Mutations in a minibinder against a Providencia HicB-like antitoxin

The starting design was an 89-residue helical minibinder that lay against a helix and the following loop near its target's C-terminus. The target was a HicB-like antitoxin domain-containing protein from Providencia. All structures and outcomes here come from a prediction model, not from measurement, and real binding may differ.

Target sequence: MFTYPVKLEKDKATGMYVASCRDLPLMNSVGDSIQCTLQESIHGLVTAVSIEIDEGRTIPSGSKIKNGEYAIPLPEWVATKASLHNAMIESGLQNTE

Starting binder sequence: SAKALVKALKEAAKDDKKRDENFRAVLRKHHPNASNDVIDVMGDVVADVYDEYPAEKKSIDELKDLIVKGFRAFLSSDPASWRRRRARR

Here is the predicted structure of the unmutated complex.
């Protein structure tokens, strides 16, 4: 299941919100409201997954939500790509460079 | 292993009437936990390789390379492009 725990932290100096995901360390997004930052976090997750695919790394399943985290699903098309990519790794259908 | 999968797909291709059904069955056996959408995409890619190339004349390694190229094309595609291809089938 590719639904990820996203944590928002408010930077008190700027008033901006920063989103991160403990399952996808490359994911980062920012916004000036909670709603805006959550919308940007969808793009942040897609970008992080795309980089992991390009690097040939397995795409992890989302961890269970902890108190205060937001459950953000990958768009269905990206989830299908992540699943296919993981299946290719499992079968050894990865080219090495 | 990738060669074991490709050998099984080549064997599945021998039944012209059930070729594509047999491709999906082989892919399901090698990926028992994959979603139906993933099995369908993989099956479509394999079927496209068999439709576009004289696959029965290809070595196992050549077939593997063509199939991997097809999977990577899907990974690089957008949903509108892929939907247009499937609609033409």
């Amino acid at each position: 299941m590719f639904t990820y725990p996203v944590k928002l932290e408010k930077d008190k100096a700027t008033g901006m919100y920063v989103a991160s995901c403990r399952d996808l360390p490359l994911m980062n997004s920012v916004g000036d409201s909670i709603q805006c930052t959550l919308q940007e976090s969808i793009h942040g997750l897609v970008t992080a997954v795309s980089i992991e695919i390009d690097e040939g790394r397995t795409i992890p399943s989302g961890s269970k939500i902890k108190n205060g985290e937001y459950a953000i699903p990958l768009p269905e098309w990206v989830a299908t790509k992540a699943s296919l990519h993981n299946a290719m790794i499992e079968s050894g259908l990865q080219n090495t460079e | 292993s990738a060669k074991a999968l490709v050998k099984a797909l080549k064997e599945a291709a021998k039944d012209d009437k059930k070729r594509d059904e047999n491709f999906r069955a082989v892919l399901r056996k090698h990926h028992p936990n994959a979603s139906n959408d993933v099995i369908d995409v993989m099956g479509d890619v394999v079927a496209d390789v068999y439709d576009e190339y004289p696959a029965e004349k290809k070595s196992i390694d050549e077939l593997k390379d063509l199939i991997v190229k097809g999977f990577r094309a899907f990974l690089s595609s957008d949903p509108a492009s892929w939907r247009r291809r499937r609609a033409r089938r």

Binder helix 4 laid Phe71, Phe74 and Leu75 across a patch around target Leu84, with helix 3 alongside. Helix 5 covered target Trp77, while helix 1 reached target Ser91 and Leu93. Each trial mutated the best design so far, the incumbent, and was compared with it. Mutated positions always belong to the binder.

Trial 1 put aspartate in place of Ser1, which grazed target Ser91, and histidine in place of Met42, which lay against target Leu84. Predicted affinity was much lower. Both new residues kept those contacts, but binder Leu75 lost target Leu84, so a polar ring may have disturbed this nonpolar patch.

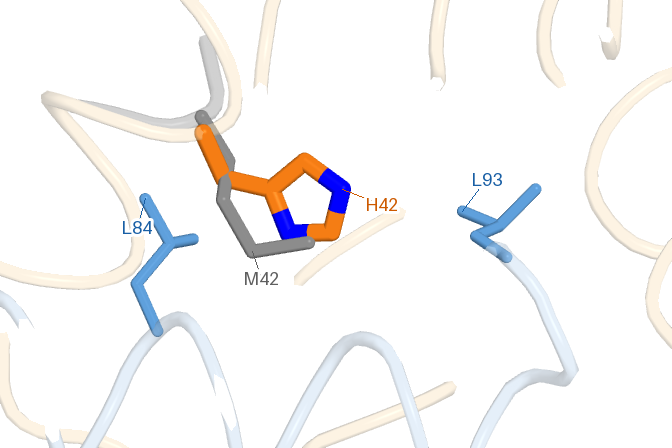
Histidine in place of Met42 near target Leu84 and Leu93, with the old side chain gray, the new one orange and target residues blue. In every panel, a dashed line is a polar contact in that particular model; some don't hold up in repeat predictions, and the text doesn't count them.

Trial 2 introduced threonine in place of His31, alanine in place of Val38 and glutamate in place of Leu75. On the target, His31 had touched Ala87 and hydrogen-bonded to Glu90 and Ser91, Val38 had met Ser83, and Leu75 had contacted Lys81 and Leu84. The set was predicted to improve binding and became the incumbent. Thr31 kept only the Ala87 contact, and Glu75 hydrogen-bonded to target His85. Binder Asn33 and Ser35 gained hydrogen bonds to target Glu90 and Ser83, respectively, perhaps because smaller residues at 31 and 38 let their loop settle closer.

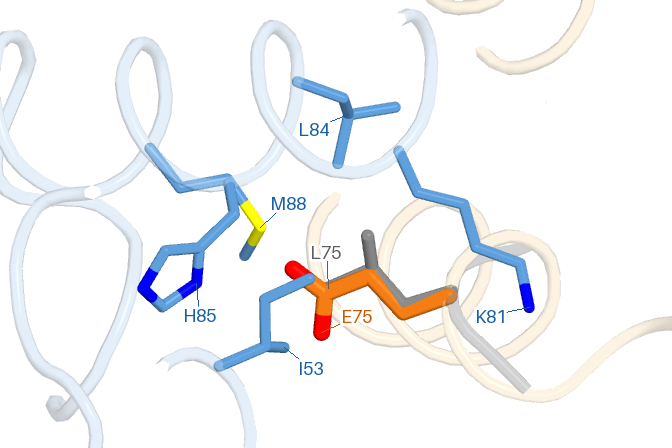
Glutamate in place of Leu75, among target Ile53, Lys81, Leu84, His85 and Met88.

Trial 3 placed alanine in place of Asp37, which touched target Thr80 close to target Glu76, and arginine in place of Ser76, which had no lasting contact. Predicted affinity was higher, and both were carried forward. Ala37 still touched Thr80, and Arg76 stayed off the target. Relief of repulsion between the two acids is a likely explanation, though neither mutation was tested alone.

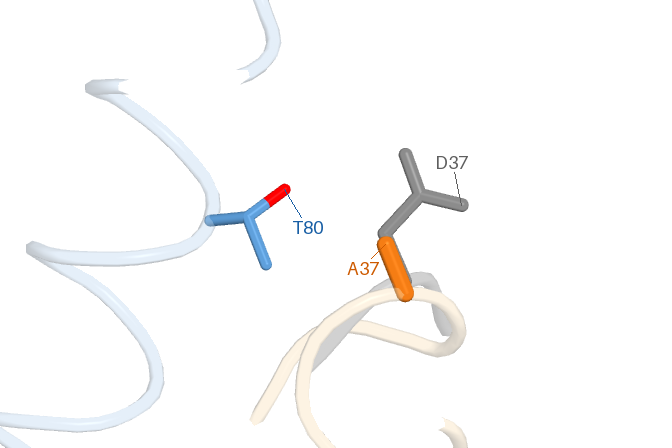
Alanine in place of Asp37, beside target Thr80.

Trial 4 combined tyrosine in place of Pro32, valine in place of Ala34 and leucine in place of Ala37. The old residues had touched target Glu90, brushed Ser83 and Ala87, and rested on Thr80, respectively. The combination was predicted to impair binding severely. Val34 met target Ala87, Leu37 reached target Glu76, and the Tyr32 backbone bonded to target Glu90, which binder Asn33 lost. Extra bulk may have displaced the loop.

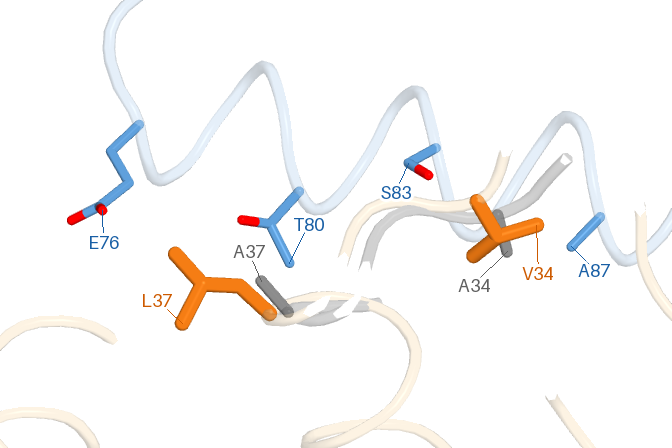
Leucine in place of Ala37 and valine in place of Ala34, with target Glu76, Thr80, Ser83 and Ala87.

Trial 5 used asparagine in place of Ala37, serine in place of Arg76 and phenylalanine in place of Trp82. Ala37 had touched target Thr80 and Trp82 target Trp77, while Arg76 had no stable partner. Predicted affinity fell steeply. The binder moved, and none of the new residues held a contact, possibly because support at that end of the target helix was lost.

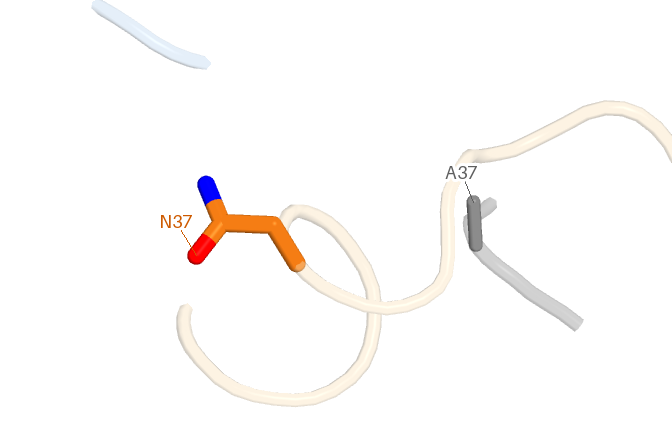
Asparagine in place of Ala37, with the earlier binder superimposed on the variant's pose.

Trial 6 brought serine in place of Leu5, glutamine in place of Ala37 and tryptophan in place of Phe74. Leu5 had touched target Leu93 and Ala37 target Thr80, while Phe74 sat among target Trp77, Thr80, Lys81 and Leu84. Predicted affinity was far lower, and the binder could not be placed reliably. Lost nonpolar contact or crowding could each be responsible.

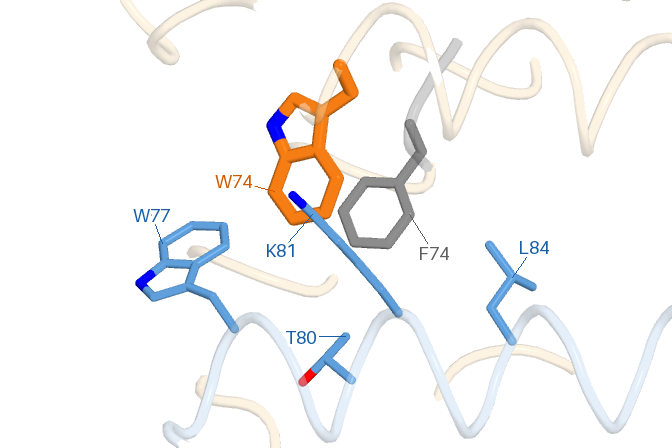
Tryptophan in place of Phe74, with target Trp77, Thr80, Lys81 and Leu84.

Trial 7 put histidine in place of Val68 and glutamate in place of Phe71. Both old residues touched target Met88 and Leu93, and Phe71 also met Leu84. The pair was predicted to impair binding badly, leaving no trustworthy arrangement. Burying polar or charged groups against these greasy side chains was probably costly.

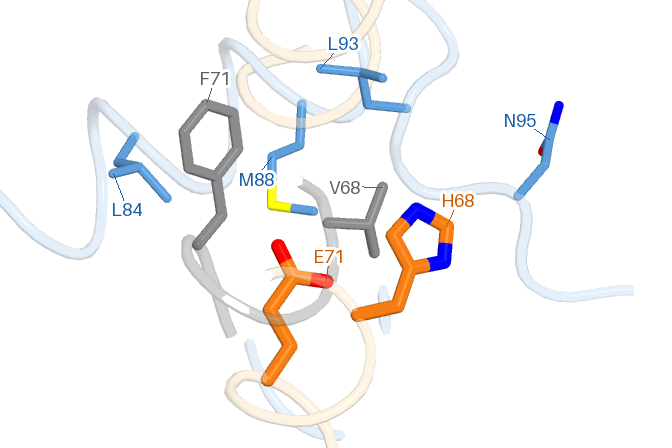
Glutamate in place of Phe71 and histidine in place of Val68, overlaid on the earlier pose near target Leu84, Met88 and Leu93.

Trial 8 set valine in place of both Ser77, whose backbone hydrogen-bonded to target Trp77 and Lys81, and Asp78, which skimmed target Trp77. Predicted affinity dropped sharply, and the binder's position became uncertain. Serine and aspartate often stabilize turns and helix starts, so branched valines may have distorted this loop.

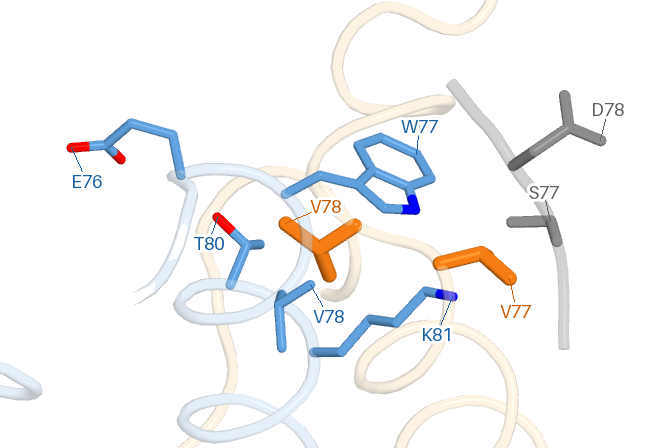
Valine in place of Ser77 and Asp78, overlaid on the earlier pose near target Trp77, Thr80 and Lys81.

Trial 9 tested phenylalanine in place of Thr31, next to target Ala87, and tyrosine in place of Phe74, in its niche between target Trp77 and Leu84. Predicted affinity was lower. Tyr74 lost target Trp77, and Phe31 extended to target Ser91 and Leu93. Binder Ala2 and Leu5 lost contacts in that same area, suggesting that Phe31 had pushed helix 1 aside.

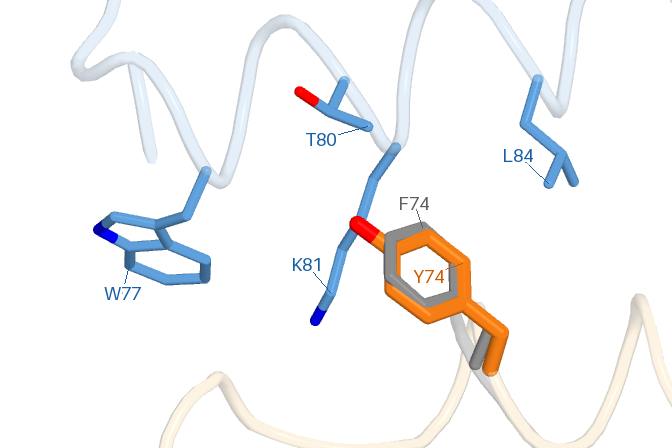
Tyrosine in place of Phe74, with target Trp77, Thr80, Lys81 and Leu84.

Trial 10 introduced histidine in place of Pro32, glutamate in place of Val41 and glutamine in place of Ser77. Pro32 had touched target Glu90 and Val41 target Leu84, and the Ser77 backbone had bonded to target Trp77 and Lys81. These were predicted to impair binding greatly. The binder repositioned, His32 stayed with Glu90, Gln77 kept only the Lys81 bond, and Glu41 left Leu84. A charge was probably ill suited to covering that leucine.

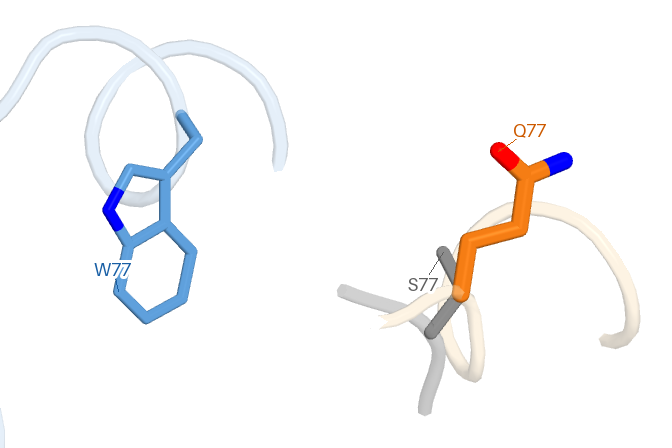
Glutamine in place of Ser77, beside target Trp77.

Trial 11 paired phenylalanine in place of Leu5, which touched target Leu93, with leucine in place of Met42, which touched target Leu84 and Ala87. Predicted affinity was much lower. Phe5 added target Ser91, but Leu42 lost Ala87 and several contacts elsewhere disappeared. Both mutations were nonpolar, so shape seems the likelier problem.

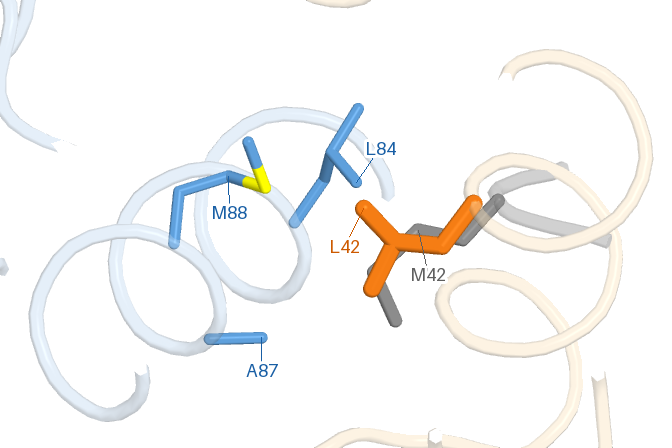
Leucine in place of Met42, with target Leu84, Ala87 and Met88.

Trial 12 put serine in place of Arg72, which leaned on target Met88, and valine in place of Asp78, at the edge of target Trp77. A large drop in predicted affinity followed, with no dependable placement. Val78 was shared with trial 8, which casts suspicion on it, although losing arginine's long side chain may also have mattered.

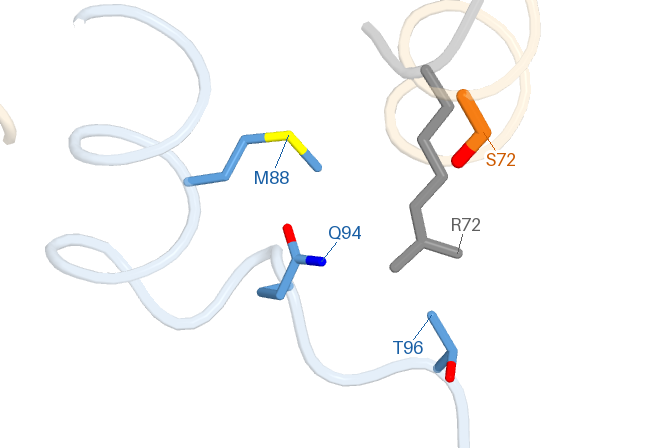
Serine in place of Arg72, overlaid on the earlier pose near target Met88, Gln94 and Thr96.

Trial 13 combined valine in place of Ala37, leucine in place of Phe71 and valine in place of Phe74. Ala37 had touched target Thr80, and the two rings had spanned the target from Trp77 to Leu93. The trio was predicted to impair binding heavily. The binder sat differently, with all three new residues out of regular contact. Shrinking the central side chains while enlarging position 37 may have spoiled the fit.

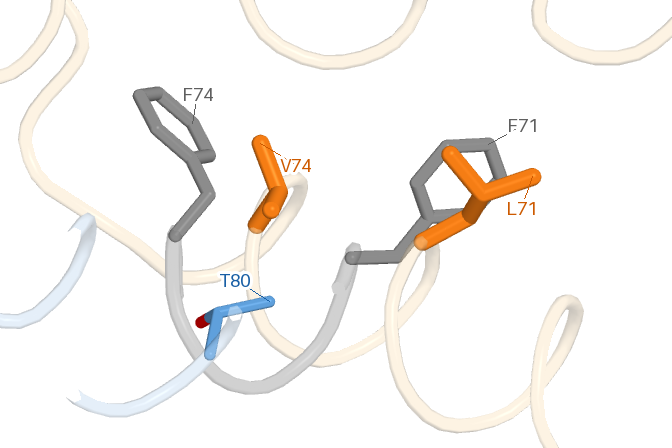
Valine in place of Phe74 and leucine in place of Phe71 near target Thr80, with the earlier binder superimposed on the variant's pose.

Trial 14 placed methionine in place of Phe71 and glycine in place of Phe74, the rings flanking target Leu84. Predicted affinity was far lower, and no reliable complex emerged. Glycine offers no side chain and tends to destabilize helices, which may explain the result.

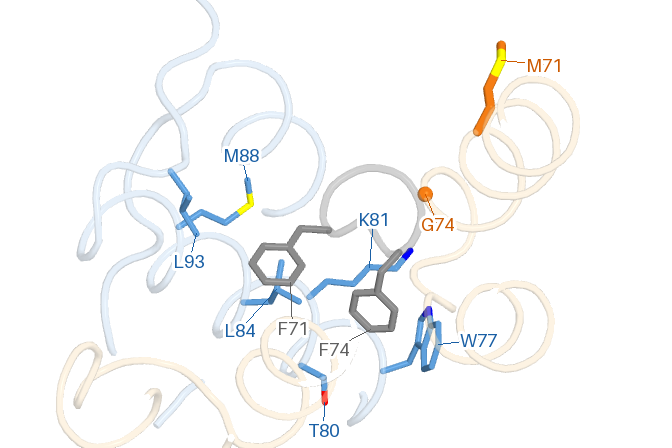
Methionine in place of Phe71 and glycine in place of Phe74, overlaid on the earlier pose near target Trp77, Leu84 and Met88.

Trial 15 used arginine in place of Ser1, lysine in place of Ala34 and leucine in place of Ala38. Ser1 had grazed target Ser91, Ala34 had brushed target Ser83 and Ala87, and Ala38 had rested on target Ser83 and Leu84. Predicted affinity went down markedly. Lys34 formed a salt bridge with target Glu90, but binder residues 31 to 33 lost contacts, as though the larger side chains had lifted the loop.

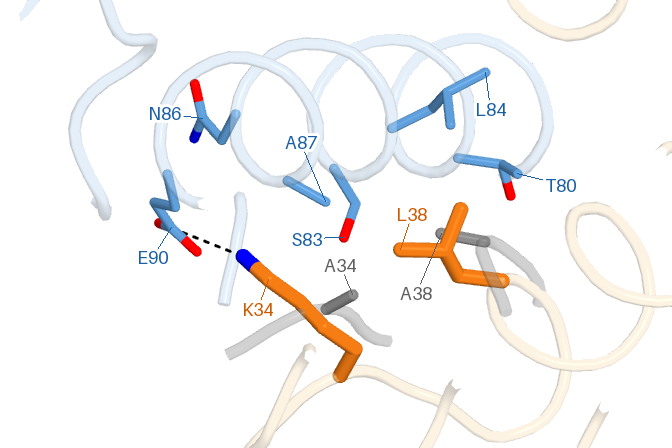
Leucine in place of Ala38 and lysine in place of Ala34, with target Ser83, Leu84, Ala87 and Glu90.

Trial 16 brought histidine in place of Pro32, beside target Glu90, and methionine in place of Ala37, beside target Thr80. This was predicted to impair binding. Met37 kept Thr80 and His32 hydrogen-bonded to Glu90, but binder Asn33 and Ser35 each lost a hydrogen bond. The rigid proline may have held the loop in shape.

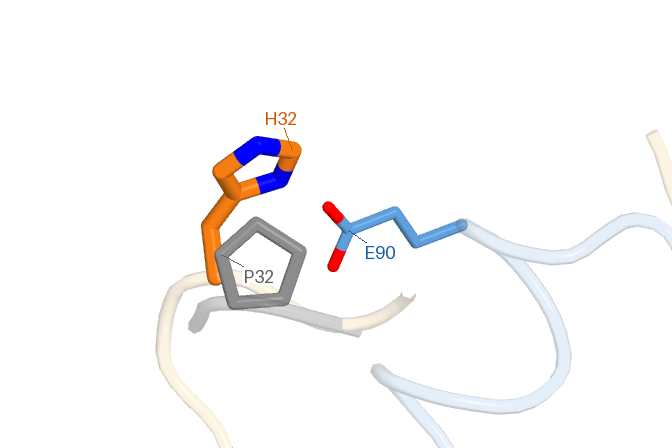
Histidine in place of Pro32, next to target Glu90.

Trial 17 put leucine in place of Glu75, which touched target Leu84 and bonded through its backbone to target Lys81, and glutamate in place of Ser81, which had no lasting contact. Predicted affinity was higher, making this the incumbent. Leu75 kept the backbone bond and nestled among target Ile53, Lys81, Leu84 and His85, while Glu81 stayed off the target. Better nonpolar packing is the likely cause, which suggests that the gain in trial 2 came from its other mutations.

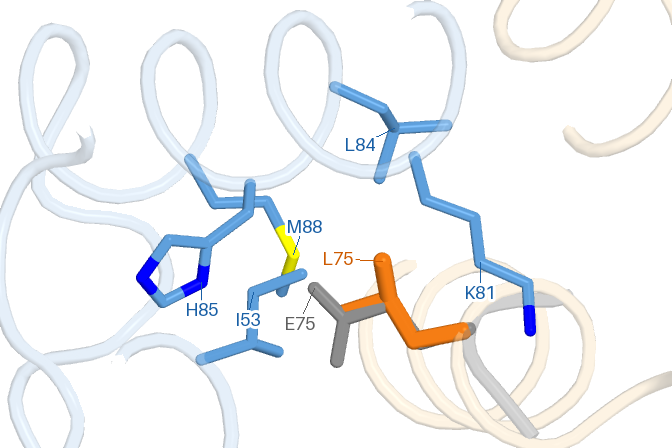
Leucine in place of Glu75, among target Ile53, Lys81, Leu84, His85 and Met88.

Trial 18 tested leucine in place of Phe71, which touched target Leu84, Met88 and Leu93, and valine in place of Phe74, which touched target Thr80, Lys81 and Leu84. Predicted affinity was essentially unchanged, and the incumbent stayed. Leu71 retained Leu84 and Met88, and Val74 met only target Trp77. The same pair had fared poorly in trial 13, so having alanine at 37 or leucine at 75 may have made the smaller residues tolerable.

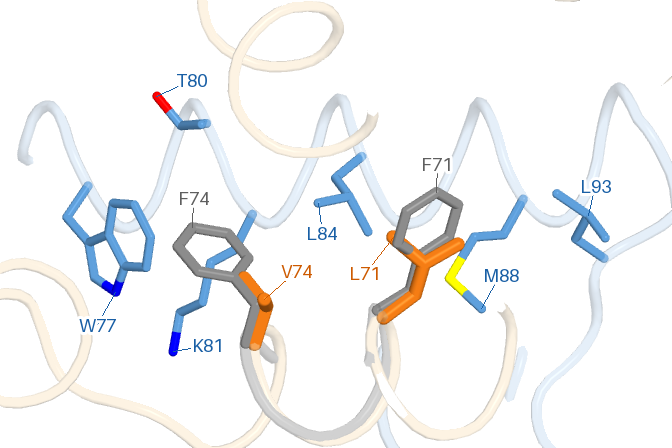
Leucine in place of Phe71 and valine in place of Phe74, with target Trp77, Leu84, Met88 and Leu93.

The best design came from trial 17, with a confidently modelled interface and a predicted affinity far higher than the start's. It differed from the start by Thr31, Ala37, Ala38, Arg76 and Glu81.

Final binder sequence: SAKALVKALKEAAKDDKKRDENFRAVLRKHTPNASNAAIDVMGDVVADVYDEYPAEKKSIDELKDLIVKGFRAFLRSDPAEWRRRRARR

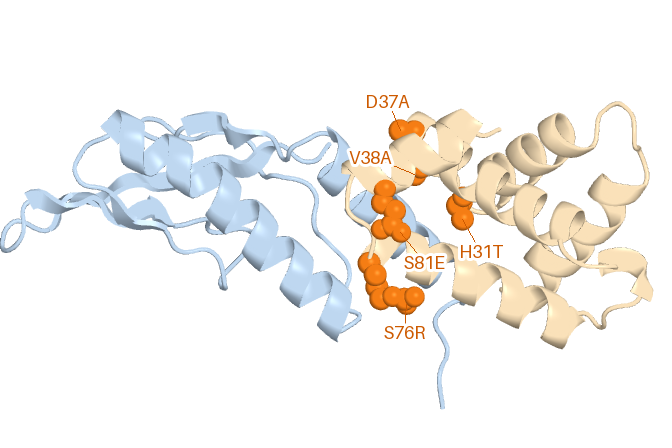
The whole final complex, with the target pale blue, the binder pale orange and side chains that differ from the start as orange spheres.

The predictions favored nonpolar cover over target Leu84, Met88 and Leu93, supplied by binder Leu5, Val41, Met42, Val68, Phe71, Phe74 and Leu75. Leucine looked better than glutamate at 75, and positions 71 and 74 accepted smaller nonpolar residues in one setting. Along target Thr80, Ser83 and Ala87, the predictions favored small side chains at binder positions 31, 34, 37 and 38, with Pro32 retained and Asn33 and Ser35 free to hydrogen-bond to target Glu90 and Ser83. Backbone bonds from binder Ala2 to target Ser91, and from binder Leu75 and Ser77 to target Lys81, secured the edges, and binder Pro79 covered target Trp77.

Although mutations were only tested in groups, the predictions argued against an acid near target Glu76, polar groups over the nonpolar patch, bulk in and around the binder's 31 to 38 stretch, and valine in its 77 to 78 loop. New hydrogen bonds or salt bridges to target Glu90 did not pay off when the loop's existing contacts were lost.